Biochemist: What sequences are we starting from?

Structural biologist: The target is a bacterial protein with a ParE-like toxin domain, from a type II toxin-antitoxin system: MVKMMNHNRLQLLPKAEKAIKKLTKKDAALKQRLIEALRQILTDPAEAGEAKTGDLAGIYGYDIYHRGINYEIAYLIDQDDSGHVVVVVVLVGTRENFYEELKRYMKTNQAPFSKP

The binder is a nanobody, numbered sequentially along its chain: QVQLVESGGGSVQAGGSLRLSCAASGNTDDIKTVGWFRQAPGKEREGVAALIRLLGITYYADSVKGRFTVSLDNAKNTVYLQMNSLKPEDTALYYCAAGRAPDTPGFSREELVDYWGQGTQVTVSA

Predicted structure:
């Protein structure tokens, strides 16, 4: 069964989508690492990444080590109107400035589950 | 700006297979998510399958998991729905859908679909 074992849904927020496009444009191997990471997160979102604490409580992080750089996928676990689990990818990037960008997201806006 | 045209519908006996096609024309550069909805007589339209173009990640309604496969041929700007092990309950008008947002929850609510096809009928007899 192709892709049928994953019941959880995926949402990429605009900043996360833009980061993935930029990071993977010239790096097909990183693209494949990101796809595999997202599939693992979608399989068991609460166990795949590590829950953040403090100001970032509610965010999970999943690390990818690639060519000496640590990339992180930051995500939320939410539910859609039908009660299905939705993994909301908030940001993808490297550890420098990453936490400050997450803090700004938490203060200003969570992307709505649905488009306004 | 974008037109979607479905084909491949028809009648088939239970257990059979069909492949739906959806040809996209116009400026498709901004399309991020593609997928399929269906509507049976007297029922609400429901999402069937979705695919996020950037990552190739697919999602399916529980009722079709293991039987249906959505795919995209970027060279032909064509979205496919391979339907196997068809059941009478799959009888419906099937719509191709496209969205500019890269999320599959957008396809859980049809209001977030930016472009619709006209639909192609699938009838599965017992």
């Amino acid at each position: 069964m192709v892709k049928m074992m994953n019941h959880n849904r995926l949402q990429l927020l605009p900043k996360a989508e833009k980061a993935i496009k930029k990071l993977t444009k010239k790096d097909a191997a990183l693209k494949q690492r990101l796809i595999e990471a997202l599939r693992q997160i979608l399989t068991d979102p609460a166990e795949a990444g590590e829950a953040k604490t403090g100001d970032l409580a509610g965010i999970y992080g999943y690390d990818i080590y690639h060519r000496g750089i640590n990339y992180e996928i930051a995500y939320l676990i939410d539910q859609d109107d039908s009660g299905h689990v939705v993994v909301v990818v908030v940001l993808v990037g490297t550890r420098e400035n990453f936490y400050e960008e997450l803090k700004r997201y938490m203060k200003t806006n969570q992307a709505p589950f649905s488009k306004p | 700006q974008v037109q979607l045209v479905e084909s491949g519908g028809g009648s088939v006996q239970a257990g059979g297979s069909l492949r739906l096609s959806c040809a996209a024309s116009g400026n498709t550069d901004d399309i991020k998510t593609v997928g399929w909805f269906r509507q049976a007589p007297g029922k609400e339209r429901e999402g069937v399958a979705a695919l996020i173009r950037l990552l190739g990640i697919t999602y399916y309604a529980d009722s079709v998991k293991g039987r249906f496969t959505v795919s995209l041929d970027n060279a032909k700007n064509t979205v496919y729905l391979q339907m196997n092990s068809l059941k009478p309950e799959d009888t419906a008008l099937y719509y191709c859908a496209a969205g500019r947002a890269p999320d599959t929850p957008g396809f859980s609510r049809e209001e977030l679909v930016d472009y619709w096809g006209q639909g192609t009928q699938v009838t599965v007899s017992a």

All structures and outcomes here come from a prediction model rather than measurement, so real binding may differ.

Biochemist: What is the site like?

Structural biologist: It includes the target's strand from Arg9 to Leu12, a helical surface bearing Glu17, Ile20, Ile35, Leu38 and Leu42, and an acidic loop with Asp80 and Asp81. The starting nanobody, our current lead, has no reliable placement on the target.

Biochemist: What happens with G56M in CDR2 and D103A in CDR3?

Structural biologist: Predicted affinity is lower. A flexible glycine gains a hydrophobic side chain and an acid is removed, but the binder's position stays uncertain, so contacts cannot explain the decline.

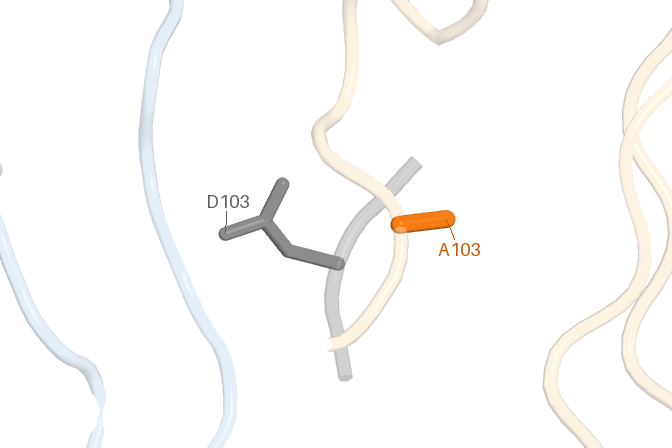
D103A with the old binder overlaid on the new pose, old side chain gray and new orange; target residues, otherwise blue, are too distant to appear. Here and below, any dashes link polar atoms that lie close in one sampled model; a bond that most other predictions lack is treated as absent in the text.

Biochemist: And D103N with T104L, both in CDR3?

Structural biologist: The modelled interaction gets weaker. The loop loses a charge and becomes greasier without finding a dependable docking position.

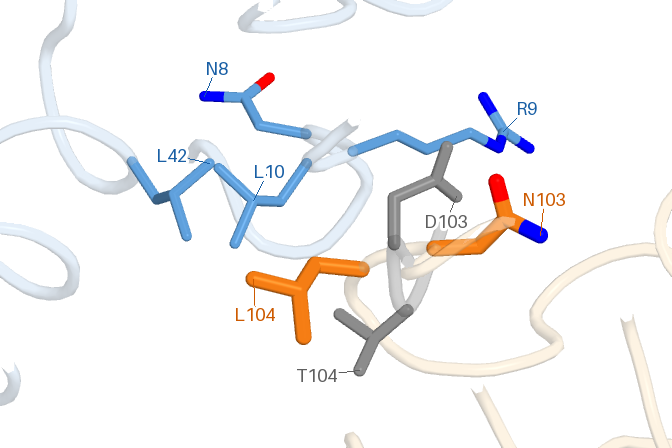
D103N and T104L, overlaid on the new pose, near target Asn8, Arg9 and Leu10.

Biochemist: What about D103P and T104S?

Structural biologist: That pair is computed to be unfavorable. Proline restricts the backbone and serine drops threonine's methyl group, and the complex remains ill defined.

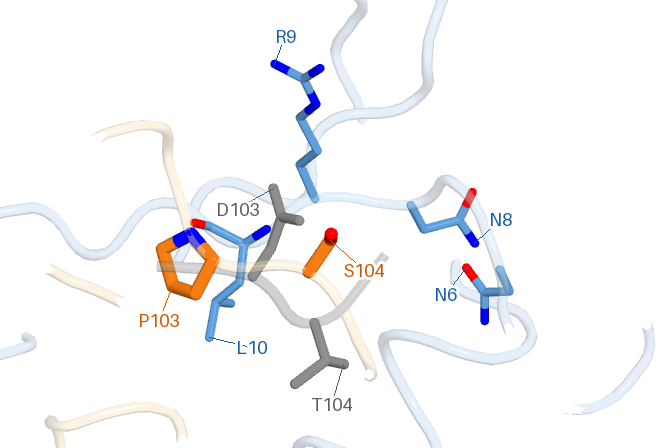
D103P and T104S, overlaid on the new pose, near target Asn6, Arg9 and Leu10.

Biochemist: Suppose we take L55H in CDR2 and R109E in CDR3?

Structural biologist: Predicted affinity decreases. One loop becomes more polar and the other has a charge reversed, with no trustworthy interface to interpret.

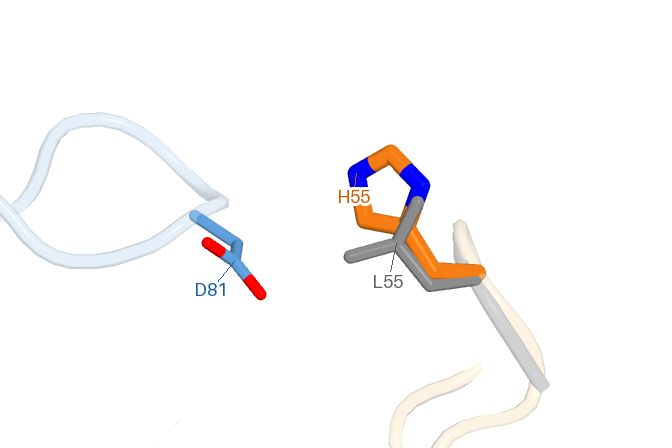
L55H, overlaid on the new pose, with target Asp81.

Biochemist: How about Y59K in CDR2 with R109M?

Structural biologist: This candidate is inferior by the score. It gives up an aromatic ring and moves a positive charge from CDR3 to CDR2, and the placement is still unresolved.

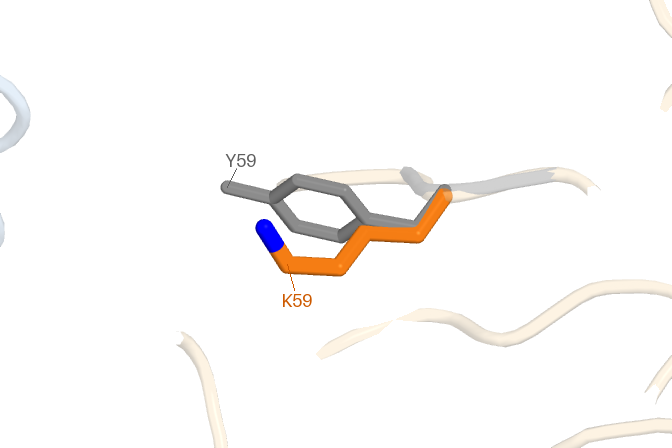
Y59K, overlaid on the new pose, with no target residue in range.

Biochemist: And D103G with R109P?

Structural biologist: Predicted affinity is lower than for the current lead. CDR3 sheds two charges, loosening at one point and stiffening at another, but does not settle on the target.

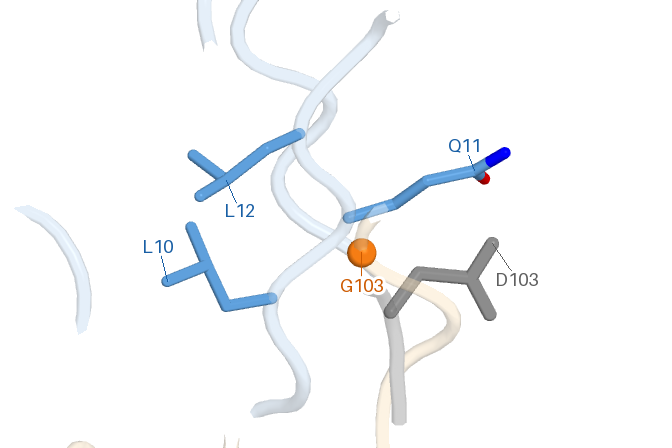
D103G near target Leu10, Gln11 and Leu12.

Biochemist: What do D103L and P105R do?

Structural biologist: They weaken the modelled interaction. Making CDR3 more positive and removing a proline yields no convincing arrangement.

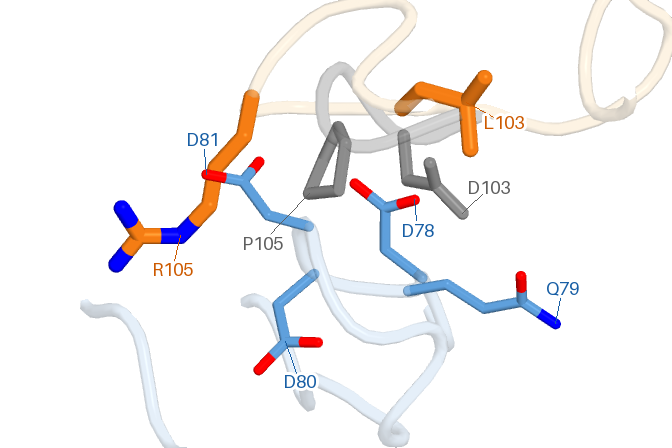
D103L and P105R, overlaid on the new pose, near target Asp78, Asp80 and Asp81.

Biochemist: What about I57V and Y59F in CDR2?

Structural biologist: Predicted affinity decreases. The replacements remove just a carbon and a hydroxyl, and with docking still uncertain, I can give no structural reason.

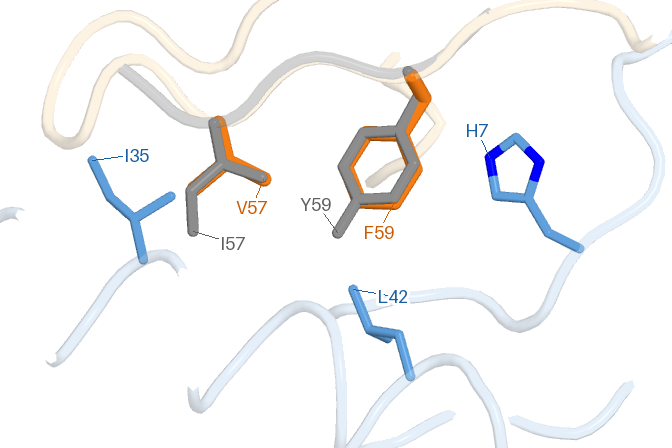
I57V and Y59F, overlaid on the new pose, near target His7, Ile35 and Leu42.

Biochemist: And P102S with D103N in CDR3?

Structural biologist: Predicted affinity is higher, and this becomes the current lead. A defined interface appears. Binder Ser102 lies against target Leu12, forms a backbone-to-backbone hydrogen bond with it, and also hydrogen bonds to target Glu17. Binder Asn103 rests against target Gln11.

Unlike proline, serine has a backbone NH and a hydroxyl, which plausibly help the loop pair with the target's strand. D103N was unfavorable alongside T104L, which points toward Ser102, although neither replacement appears alone.

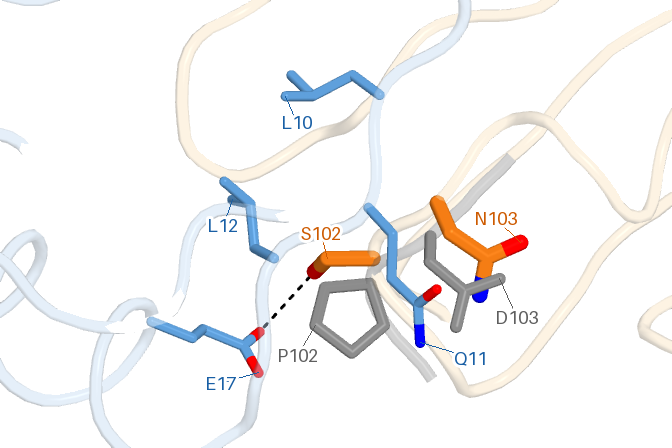
P102S and D103N with target Gln11, Leu12 and Glu17.

Biochemist: What comes of T104L, P105A and V113I, all in CDR3?

Structural biologist: The modelled interaction gets much stronger, so all three join the current lead. Binder Leu104 keeps the main-chain hydrogen bond to target Leu10 but loses threonine's additional bond to that backbone. Binder Ala105 touches target Arg9 and Val86, as proline did, and position 113 makes no lasting contact either way. Binder Leu55 moves from target Ile20 and Lys31 to Leu12.

These contacts hardly explain so large a gain, though removing another proline may ease the strand pairing. Notice that Asn103 and Leu104, unfavorable together on the starting sequence, now belong to the lead, so context seems to matter.

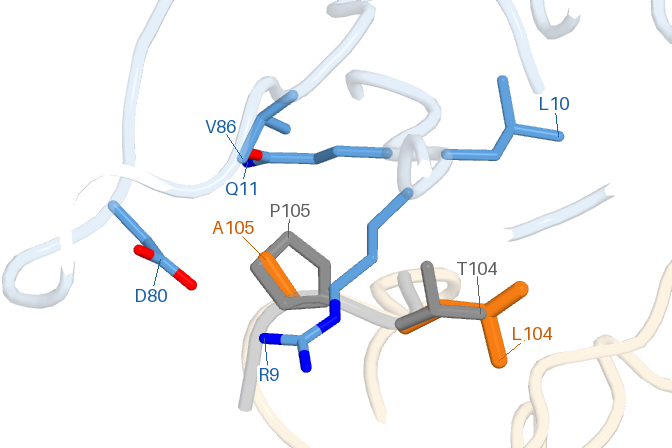
T104L and P105A with target Arg9, Leu10 and Val86.

Biochemist: What about I57F in CDR2, with N103G and S108A in CDR3?

Structural biologist: Predicted affinity is far lower. Binder Ile57 sat against target Leu10 and Leu38; phenylalanine also reaches Val2, Ile35 and Leu42, but the pose shifts, and binder Leu55 leaves target Leu12 for Ile20. Binder Gly103 only grazes target Leu10 and Gln11, where asparagine had firm contact with Gln11. Position 108, already just brushing target Arg9 and Asp80, loses Asp80.

The ring may displace the binder, or glycine may slacken the loop. Either way, touching more hydrophobic residues does not guarantee a better design.

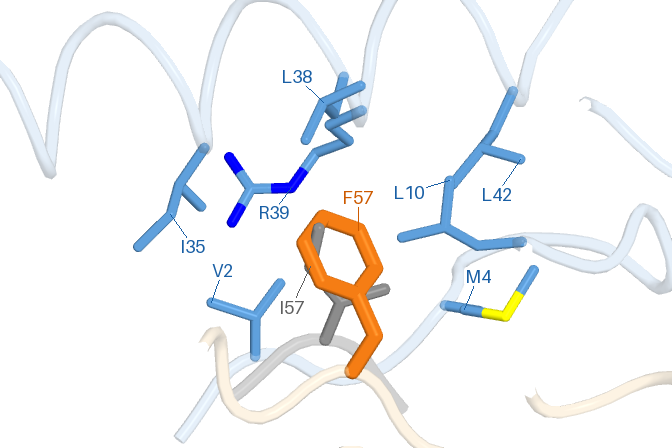
I57F among target Val2, Leu10, Ile35, Leu38 and Leu42.

Biochemist: And G99A with G106L in CDR3?

Structural biologist: Predicted affinity increases, making this the current lead. Neither position holds a steady contact with the target, before or after. However, binder Leu104 now leans on target Arg9, and binder Ser108 gains a hydrogen bond to target Asp80. Replacing glycines may narrow the loop's range of shapes and so position its other residues.

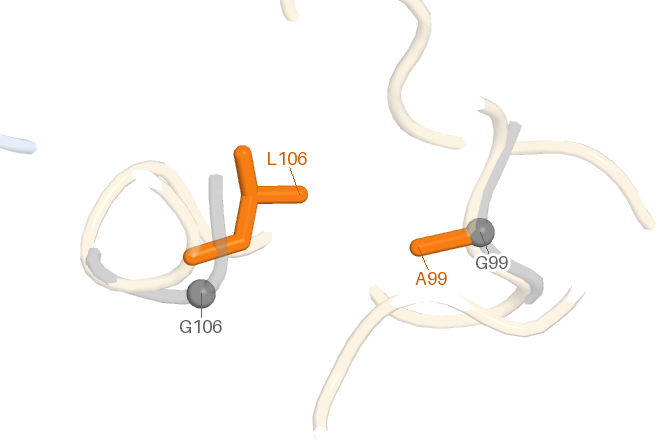
G99A and G106L, with no target residue in range.

Biochemist: How do F107A and S108F fare in that loop?

Structural biologist: They are computed to be strongly unfavorable. Binder Phe107 lay against target Arg9, and alanine loses that contact, as does binder Leu104. The new Phe108 touches target Arg9 and His84 but cannot make serine's hydrogen bonds to Arg9 and Asp80. Moving the ring along by one residue apparently fails to compensate at this charged patch.

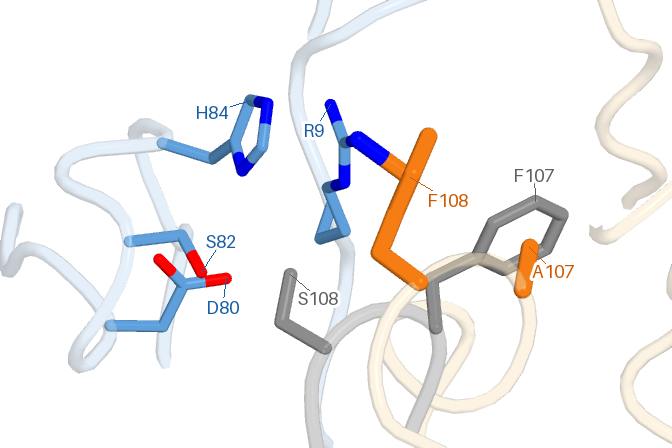
F107A and S108F with target Arg9, Asp80 and His84.

Biochemist: What if Y59R accompanies S108F?

Structural biologist: Predicted affinity decreases sharply, and the placement becomes unreliable. Binder Tyr59 had rested along target His7, Asn8 and Arg9, hydrogen bonding to Arg9. An arginine there could be repelled by Arg9, while Phe108 again removes serine's hydroxyl, so both may contribute.

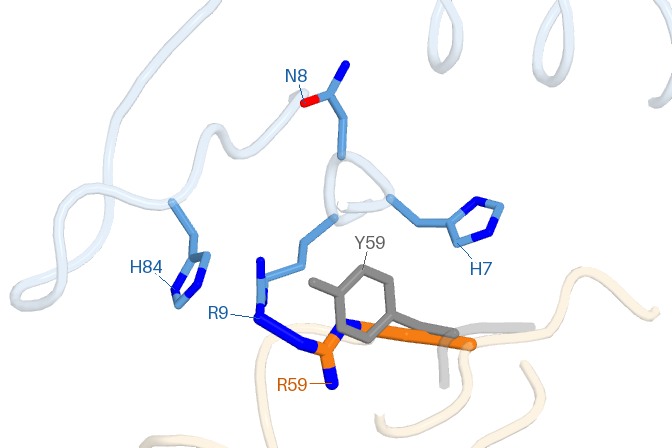
Y59R near target His7, Asn8 and Arg9.

Biochemist: And L104F with S108A?

Structural biologist: The modelled interaction gets much weaker. Binder Phe104 retains leucine's contacts with target Arg9 and Leu10, including the backbone bond. Binder Ala108 merely skims target Arg9 and Asp80, where serine hydrogen bonded to both. The missing hydroxyl is the visible loss, though a cost from the larger ring cannot be excluded.

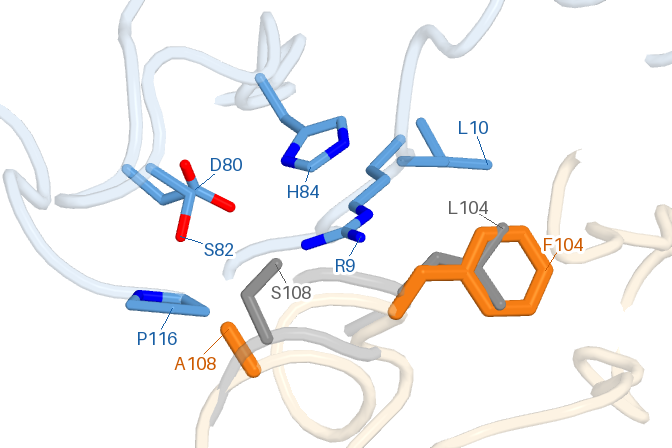
L104F and S108A with target Arg9, Leu10 and Asp80.

Biochemist: What about L54M, G56I and I57T in CDR2?

Structural biologist: That candidate is far inferior by the score and has no dependable docking position. In the current lead, binder Leu54 contacts target Ile20 and Lys21, and its backbone hydrogen bonds to Lys31. Binder Gly56 just brushes target Arg39, and binder Ile57 nestles against target Leu10, Leu38 and Leu42. Polar threonine probably suits that greasy patch poorly, and isoleucine may crowd the turn at 56, but the three effects cannot be separated.

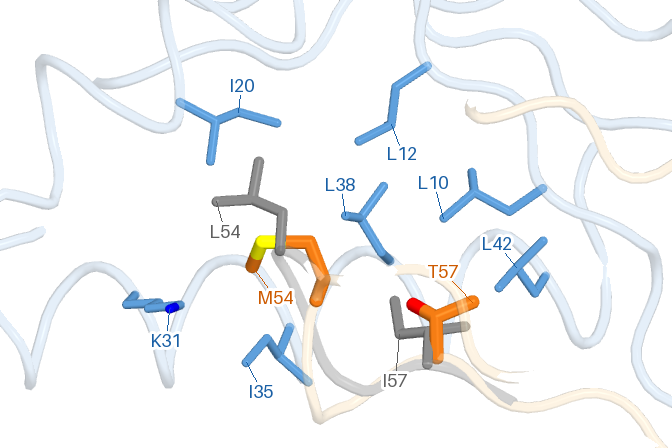
L54M and I57T, overlaid on the earlier pose, with target Leu10, Ile20, Leu38 and Leu42.

Biochemist: And L54Q with I57Y?

Structural biologist: Predicted affinity is lower. Binder Gln54 keeps target Ile20 and exchanges Lys21 and Lys31 for Leu12 and Glu17, hydrogen bonding to the Glu17 backbone. Binder Tyr57 bonds to the backbone of target Asn8 and keeps Leu10 and Leu42, but loses Leu38. Binder Leu55 slides from target Leu12 to Ile20, and the salt bridge between binder Arg109 and target Asp81 disappears. The new hydrogen bonds seem not to repay those losses.

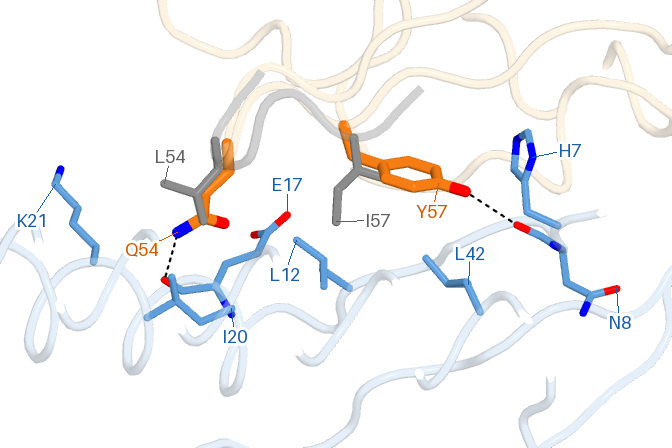
L54Q and I57Y with target Asn8, Glu17, Ile20 and Leu42.

Biochemist: Which design comes out best overall?

Structural biologist: The one carrying G99A, P102S, D103N, T104L, P105A, G106L and V113I, with a confidently modelled interface and far higher predicted affinity than the start: QVQLVESGGGSVQAGGSLRLSCAASGNTDDIKTVGWFRQAPGKEREGVAALIRLLGITYYADSVKGRFTVSLDNAKNTVYLQMNSLKPEDTALYYCAAARASNLALFSREELIDYWGQGTQVTVSA

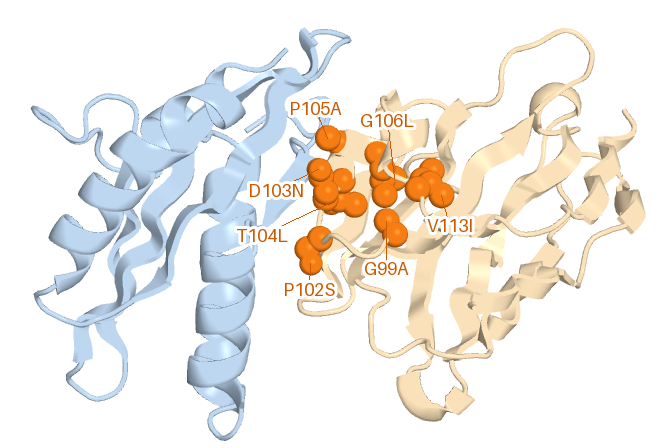
The final complex, target pale blue and binder pale orange, with side chains that differ from the start as orange spheres.

Biochemist: So what does this target want from a binder?

Structural biologist: The predictions favor a CDR3 that pairs with the target's strand, through backbone bonds from binder Ser102 to Leu12 and from binder Leu104 to Leu10, with Asn103 against Gln11 between them. Non-glycine residues at 99 and 106 may support that shape. Around target Arg9, they favor aromatic residues at binder positions 59 and 107, and a small hydroxyl side chain at 108 that also reaches Asp80.

In CDR2, they favor aliphatic Ile52, Leu54, Leu55 and Ile57 over the target's hydrophobic surface. At the edges, binder Lys32 and Arg109 form salt bridges with target Glu17 and Asp81, and framework Asp62 hydrogen bonds to target Asn6. Binder Glu111 sits near the like-charged Asp81, a possible, untested liability.

The predictions argue against proline at 102, aromatic or polar replacements at 57, a positive charge at 59, and losing the ring at 107 or the hydroxyl at 108. Every candidate combines replacements, so these preferences for single positions remain inferences.